# Redesigning a nanobody against a PemK/MazF family toxin

The target was a type II toxin-antitoxin system PemK/MazF family toxin from the PVC group.

Target sequence: MAEFVGGDVVVVPFPFTDLQSSKRRPAVVLATFARVDLLICQITSRSESHPTAVTIGMDDFIRGGIDRPSVALPHRLVTVHEAVILRSAGTLTPSKLAELVERVCAVIRAGGDA

Starting nanobody, numbered sequentially along the chain: EVQLVESGGGLVQTGDSLRLSCAASGSILDDNSAAWFRQAPGKQRELVARVFIDGSTKYADFAKVRFTISRDTAKQTVYLQMSSLRPEDTAVYYCAVALDGVWYWGQGTQVTVSS

This is the structural model for those sequences.
């Protein structure tokens, strides 16, 4: 059984509400909870960026990587069971993880993209 | 499931040529770009070359002259032709496919270049 920790980048199905979609996307694990629930943050291409987005590049990985310049979207959060994870794709540097966590917290405290 | 199996590595002498092959599962190369990376002892894994779906390529500076990436989608195989090999090319070479925004890796094949 694979164990996931904050900073891990994983591949998940996307979105659950589109029965026609076979799309998959990477996401950052932000937190893990006792029953193997994971709080994850969506990664997407820079063309789908948002004012609160955090840039993710190949240099931000300790292990693994992304194939093109991307962003993490601090407002696109979901809790999933680890069984939903299709693949592990790497791990972010502690500094990039901290930057993302701070941005997520700021968005939540502001109630939006202040 | 993505499976990538590298072959063709080995021990060669400085100045030799070597061709690496990577067999990809299913039809994954139809819709996804592929690459070769390498990792020398004590160093981080680095891009060697990438071939995109449209056939265009990208090379690391050290590889531009001496290495050629290619693919055969009918055989679902990616190749790395290496020439004029040097001891600093000694590394484990990994086949990789870009899928779902991230890299998927093979197990690697060792290339050792003796002086």
């Amino acid at each position: 059984m694979a164990e996931f920790v904050g900073g891990d980048v994983v591949v998940v199905p996307f979105p659950f509400t589109d029965l026609q979609s076979s799309k998959r996307r990477p996401a950052v694990v932000l937190a893990t909870f006792a029953r193997v629930d994971l709080l994850i943050c969506q990664i997407t291409s820079r063309s789908e960026s948002h004012p609160t987005a955090v840039t993710i590049g190949m240099d931000d990985f300790i292990r693994g990587g992304i194939d093109r310049p991307s962003v993490a979207l601090p407002h696109r959060l979901v809790t999933v069971h680890e069984a939903v994870i299709l693949r592990s794709a790497g791990t972010l540097t502690p500094s990039k993880l901290a930057e993302l966590v701070e941005r997520v917290c700021a968005v939540i405290r502001a109630g939006g993209d202040a | 499931e993505v499976q990538l199996v590298e072959s063709g590595g080995g021990l060669v002498q400085t100045g030799d040529s070597l061709r690496l092959s990577c067999a990809a599962s299913g039809s994954i190369l139809d819709d996804n770009s592929a690459a070769w990376f390498r990792q020398a002892p004590g160093k981080q894994r680095e891009l060697v070359a990438r071939v995109f779906i449209d056939g265009s390529t990208k090379y690391a500076d050290f590889a531009k002259v001496r290495f050629t990436i290619s693919r055969d989608t009918a055989k679902q195989t990616v190749y790395l032709q290496m020439s004029s090999l040097r001891p600093e090319d000694t590394a484990v070479y990994y086949c990789a496919v870009a899928l779902d925004g991230v890299w998927y890796w093979g197990q690697g094949t060792q290339v050792t270049v003796s002086s």

All structures and binding outcomes here were predicted by computer, and none was measured.

## CDR3, CDR2 and the target loop around Asp67

The first variant changed binder tryptophan 103 to phenylalanine. This CDR3 residue lay against target Met58, Gly65 and Asp67 and hydrogen-bonded to the backbones of Gly65 and Ile66. In silico, the swap lowered affinity, so the starting design remained the incumbent, the best so far. No reliable binding arrangement emerged. Phenylalanine is smaller and lacks the indole NH, so it probably gave up both surface and a hydrogen bond.

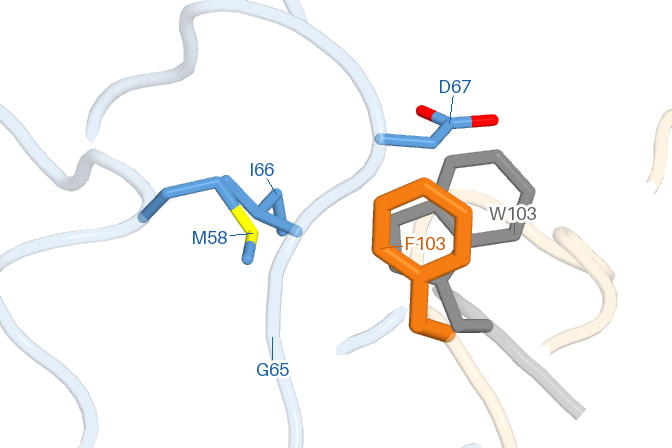
Tryptophan 103 (gray) to phenylalanine (orange), with target Met58, Gly65, Ile66 and Asp67 in blue. Each close-up shows one of several predicted models, with close polar atoms joined by dashes; a bond that most other predictions lack is treated as absent in the text.

Next, the binder took arginine 50 to tyrosine and glycine 101 to glutamate. Arg50, in CDR2, held target Asp67 by a salt bridge and a hydrogen bond to its backbone, while Gly101 paired with Asp67 backbone to backbone. With these swaps, the model showed looser binding. The placement was uncertain, but removing a positive charge and adding a negative one beside an aspartate was plausibly unfavorable.

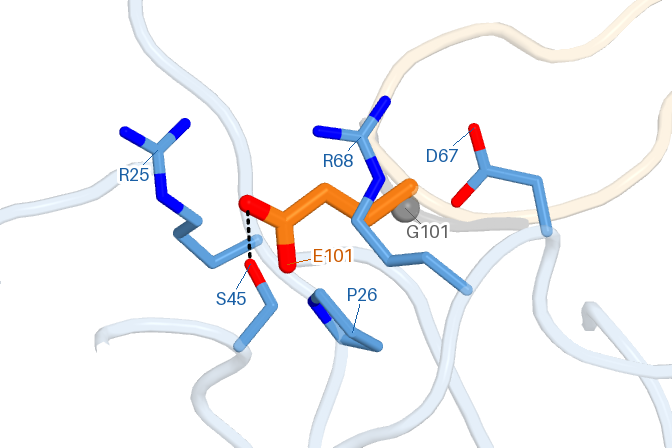
Glycine 101 to glutamate, near target Pro26, Asp67 and Arg68.

Another variant combined arginine 50 to lysine with alanine 98 to valine, replacing two binder residues that touched target Asp67. Predicted affinity stood far below the incumbent's, with no dependable complex. Lysine keeps the charge but has less reach, and valine may have crowded the aspartate. Either could have been responsible.

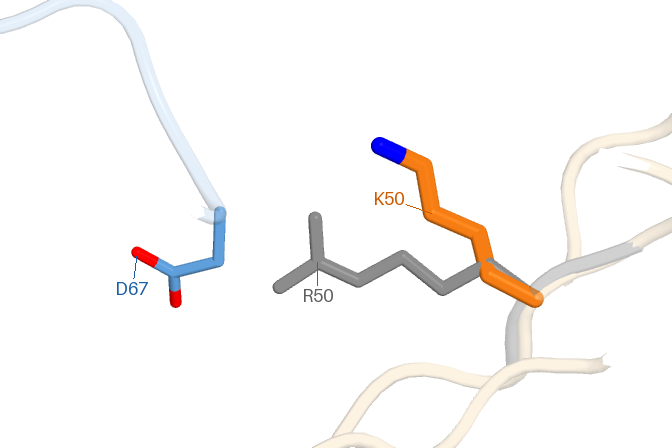
Arginine 50 to lysine beside target Asp67, overlaid on the earlier design's pose.

Changing binder tryptophan 103 to histidine again replaced the ring that rested on target Met58, Gly65 and Asp67. The swap was computed to lower affinity sharply, and its contacts could not be assigned. Histidine can still donate a hydrogen bond, which suggested that tryptophan's broad nonpolar face mattered too.

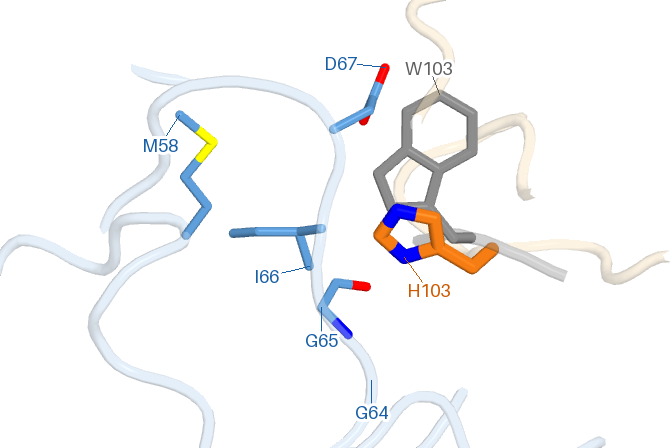
Tryptophan 103 to histidine, with target Met58 and Gly64 through Asp67.

## The CDR3 tip near target Val11, Arg24 and Pro26

The swap of binder aspartate 100 to glycine removed a side chain that leaned on target Val11 and Arg24. The prediction was much looser binding, without a trustworthy structure. The likely costs were lost packing, a lost negative charge near an arginine and a more flexible loop.

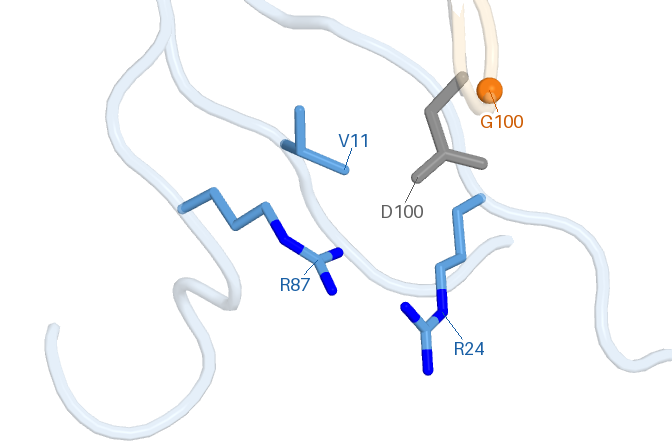
Aspartate 100 to glycine, overlaid on the earlier pose, with target Val11, Arg24 and Arg87.

Glycine 101 to isoleucine was paired with valine 102 to isoleucine. Binder Gly101 bonded to the backbone of target Asp67, and binder Val102 sat against target Pro26 and Ala89. Modelled affinity fell below the incumbent's. The geometry was unresolved, although the added branched bulk may have fitted poorly at either position.

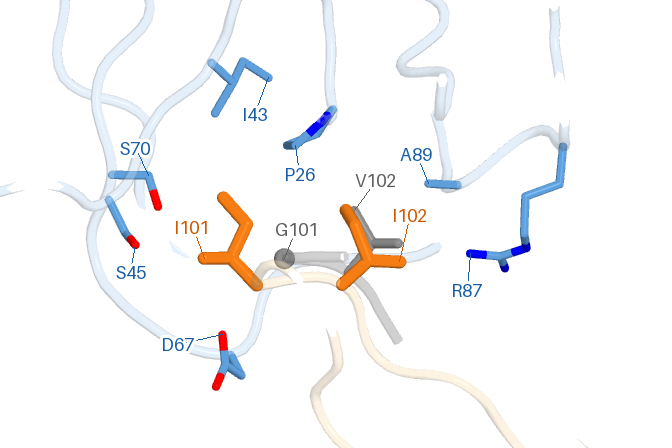
Glycine 101 and valine 102, each to isoleucine, with target Pro26, Asp67 and Ala89.

Binder glycine 101 to asparagine was then tried alone, at the position whose only contact had been that backbone bond to target Asp67. In silico, the swap raised affinity, and this variant became the incumbent. Asn101 kept the backbone bond, added a further hydrogen bond to Asp67 and touched target Pro26. Its compact amide apparently used polar partners that glycine could not reach. Later variants were built with Asn101 as their starting point.

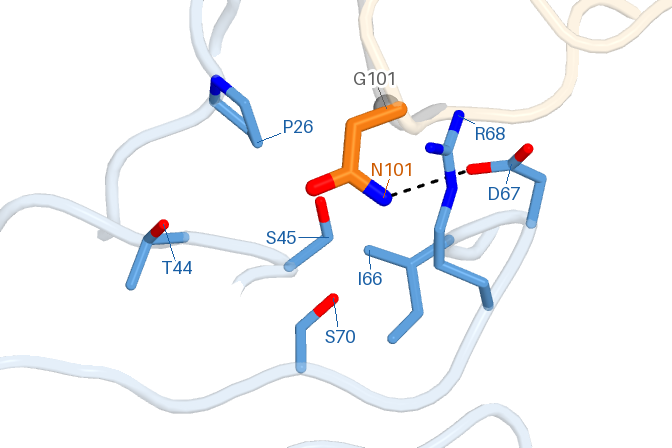
Glycine 101 to asparagine, among target Pro26, Ser45, Asp67 and Ser70.

## Around target Arg87

The next variant joined arginine 50 to glutamine with tyrosine 104 to aspartate. Binder Arg50 bridged to target Asp67, while binder Tyr104 lay against target Arg87 and hydrogen-bonded to it. Predicted binding held about steady, and neither swap was kept.

Gln50 made no lasting contact, but Asp104 formed a salt bridge with Arg87. Binder Leu99 gained a backbone hydrogen bond to Arg87 and binder Asn101 a hydrogen bond to target Ser70, while binder Trp105 lost touch with target Met58. Gains at Arg87 may have offset losses at Asp67.

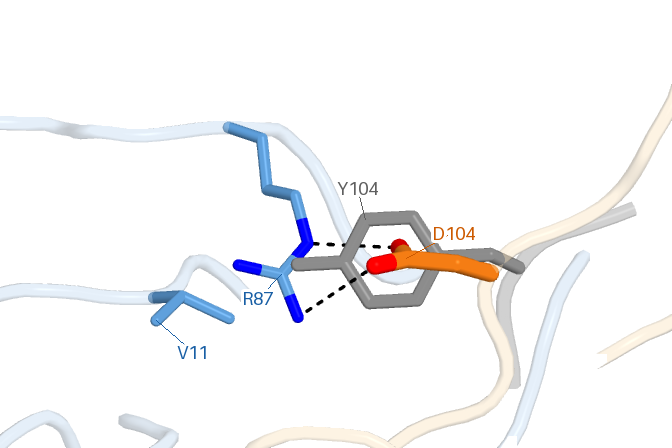
Tyrosine 104 to aspartate, with target Val11 and Arg87.

Binder leucine 99 to isoleucine altered a residue that only grazed target Arg87. Computed affinity stood far below the incumbent's, and no secure placement was found. So faint a contact did not explain the loss, though branching nearer the backbone may have disturbed the loop.

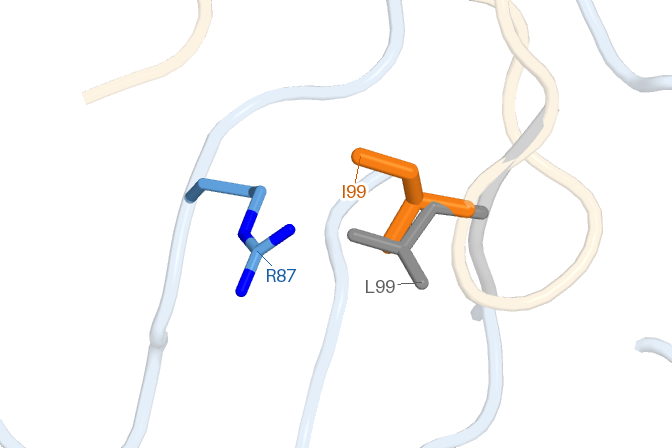
Leucine 99 to isoleucine, beside target Arg87.

Aspartate 100 to methionine came with tryptophan 103 to leucine. In the incumbent, binder Asp100 touched target Val11 and Arg24 and also formed a salt bridge with Arg87, while binder Trp103 covered target Met58 and Gly65 through Asp67. The pair was predicted to lower affinity greatly, leaving the complex ill defined. Losing either the charge or the large ring could have accounted for this, given the earlier single swaps.

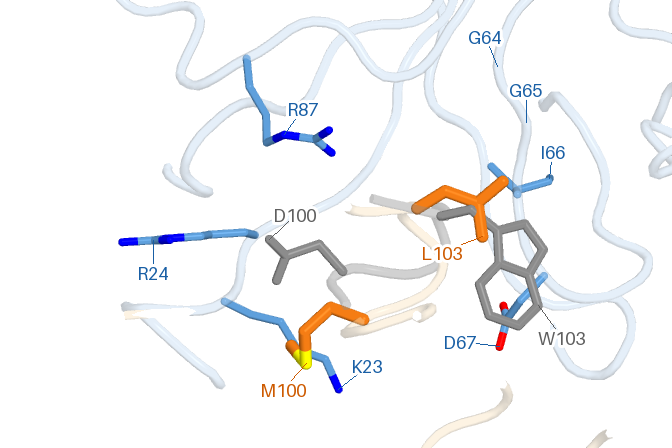
Aspartate 100 to methionine and tryptophan 103 to leucine, with target Arg24, Gly65, Asp67 and Arg87.

## The partners of target Asp67

Binder arginine 50 to tyrosine was now tested alone, removing the side chain that bonded to both the carboxylate and the backbone of target Asp67. The model showed much looser binding and no settled arrangement. Because glutamine had been tolerated here alongside Asp104, the cause may have been the bulky ring, an uncompensated loss of the salt bridge, or both.

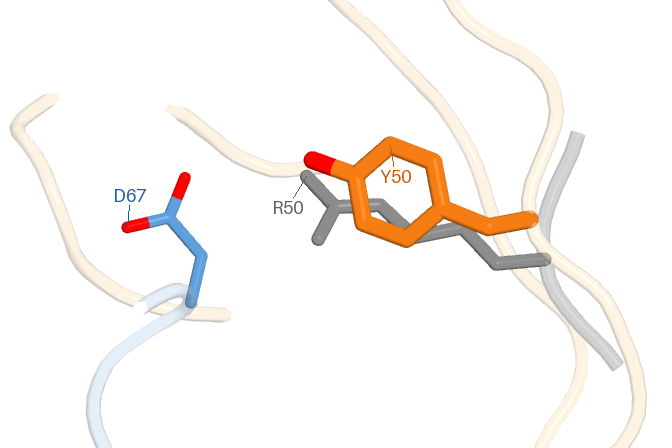
Arginine 50 to tyrosine, beside target Asp67.

Binder asparagine 101 to phenylalanine replaced the residue that touched target Pro26 and hydrogen-bonded to Asp67. Expected affinity stood about level with the incumbent's, so Asn101 stayed. Phe101 kept the backbone bond, lost the additional hydrogen bond and spread over target Arg25, Pro26, Thr44, Ser45 and Arg68. Wider packing seemingly repaid the polar loss, implying that this site had room for a large side chain.

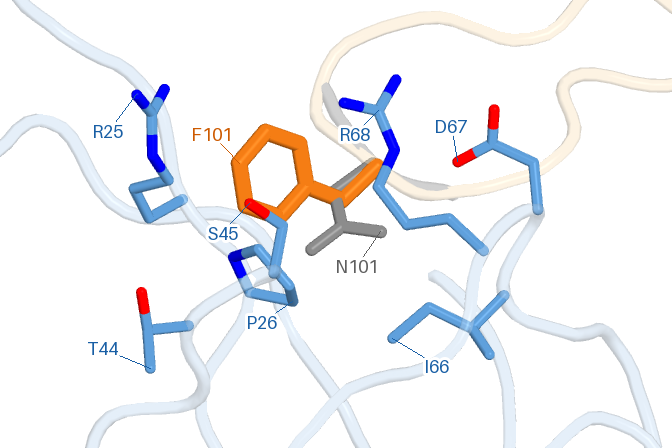
Asparagine 101 to phenylalanine, among target Arg25, Pro26, Thr44, Ser45, Asp67 and Arg68.

Arginine 50 to asparagine and tryptophan 103 to valine changed two binder contacts with target Asp67, along with the cover over target Met58, Gly65 and Ile66. In silico, affinity dropped steeply. No credible complex was available, but both replacements were probably too short to reproduce the old contacts.

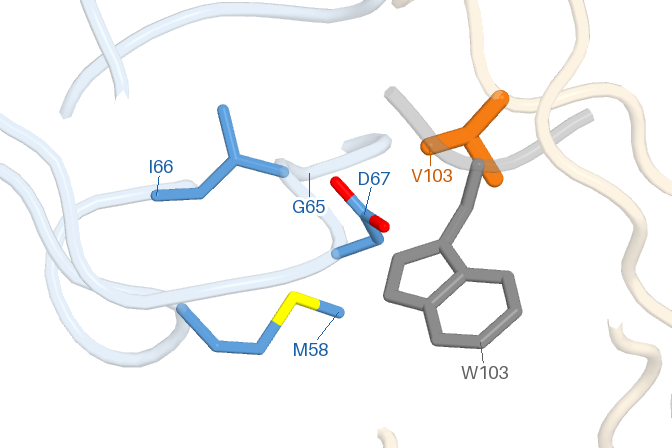
Tryptophan 103 to valine, overlaid on the earlier pose, with target Met58 and Gly65 through Asp67.

## The target strands at Pro26, Arg87 and Ala89

Asparagine 101 to isoleucine was combined with valine 102 to leucine. Both binder residues touched target Pro26, with the first also bonding to Asp67 and the second meeting Ala89. Much looser binding was predicted, and the new contacts were uncertain. Since phenylalanine had fitted at 101, size alone there was an unlikely cause. Isoleucine's branching or crowding by Leu102 seemed more plausible.

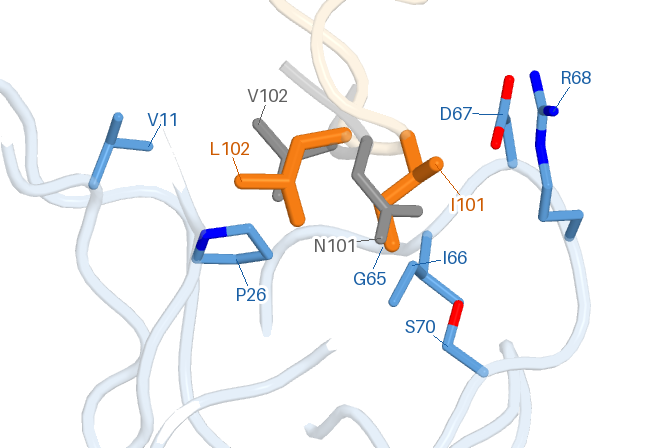
Asparagine 101 to isoleucine and valine 102 to leucine, with target Val11, Pro26 and Asp67.

Binder valine 102 to proline changed only the residue nestled against target Pro26 and Ala89. Modelled affinity stood far below the incumbent's, with no clear binding mode. Proline restricts the backbone and may have bent a stretch whose neighbors on both sides bonded to the target's main chain.

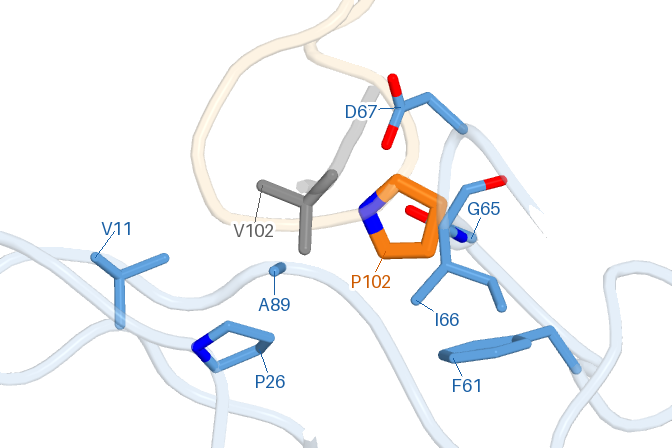
Valine 102 to proline, overlaid on the earlier pose, with target Val11, Pro26 and Ala89.

Aspartate 100 to serine accompanied valine 102 to arginine. Binder Asp100 had its salt bridge to target Arg87, and binder Val102 its nonpolar seat on target Pro26 and Ala89. The swaps were computed to reduce affinity greatly. The structure was unreliable, but they removed a negative charge near target arginines and probably forced a long, charged side chain onto a hydrophobic patch.

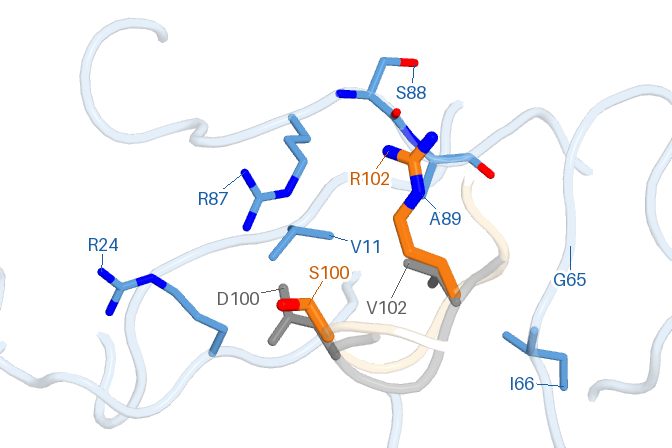
Aspartate 100 to serine and valine 102 to arginine, overlaid on the earlier pose, with target Val11, Arg24, Arg87 and Ala89.

Leucine 99 to arginine was paired with tyrosine 104 to aspartate. Binder Leu99 merely brushed target Arg87, whereas binder Tyr104 rested on it and hydrogen-bonded to it. With these swaps, the model showed much tighter binding, and the variant became the incumbent.

Asp104 formed a salt bridge with Arg87, and the backbone of Arg99 hydrogen-bonded to the same residue. Binder Asp100 gained packing against Arg87, and binder Val102 against target Val11. A fuller grip on Arg87 probably outweighed the like charge that Arg99 brought near target Arg24 and Arg87. Neither swap was tested alone, so the credit belonged to the pair, and the contacts did not explain what the new arginine side chain added.

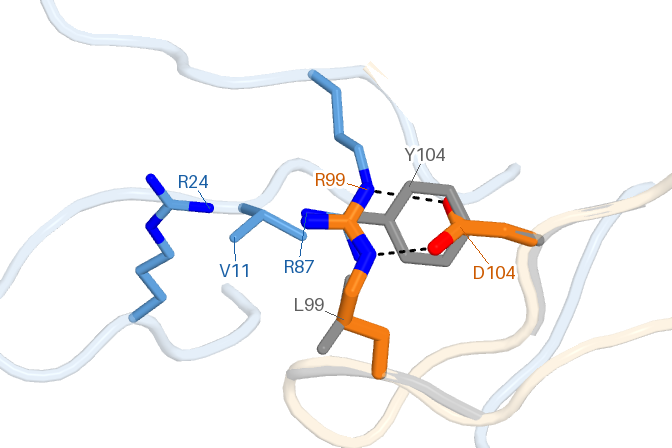
Leucine 99 to arginine and tyrosine 104 to aspartate, with target Val11, Arg24 and Arg87.

## The whole interface

The best design carried leucine 99 to arginine, glycine 101 to asparagine and tyrosine 104 to aspartate. Its predicted binding was far better than that of the start, although its interface was modelled with only moderate confidence.

Final sequence: EVQLVESGGGLVQTGDSLRLSCAASGSILDDNSAAWFRQAPGKQRELVARVFIDGSTKYADFAKVRFTISRDTAKQTVYLQMSSLRPEDTAVYYCAVARDNVWDWGQGTQVTVSS

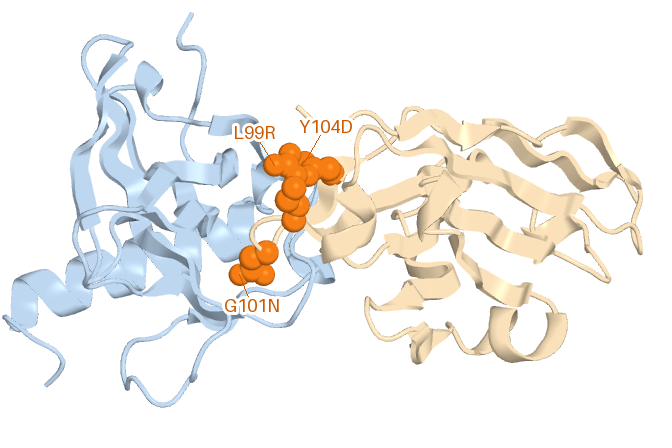
The final complex, with the target pale blue, the binder pale orange and the changed side chains as orange spheres.

The predictions favored a binder that engaged both Asp67 and Arg87 of the target. At the Asp67 loop, they favored arginine at binder position 50 and tryptophan at 103, whose broad ring also covered target Met58. Position 101 suited a hydrogen-bonding asparagine, with phenylalanine about as good. At Arg87, they favored aspartates at binder positions 100 and 104, the latter together with Arg99. Between these sites, a compact valine at 102 suited target Val11, Pro26 and Ala89.

The swaps to avoid, by the same predictions, were smaller residues at 103, loss of the acid at 100, tyrosine at 50, isoleucine at 99 and proline at 102. Larger residues at 98 or 102 and isoleucine at 101 also looked unfavorable, although they were seen only in paired swaps.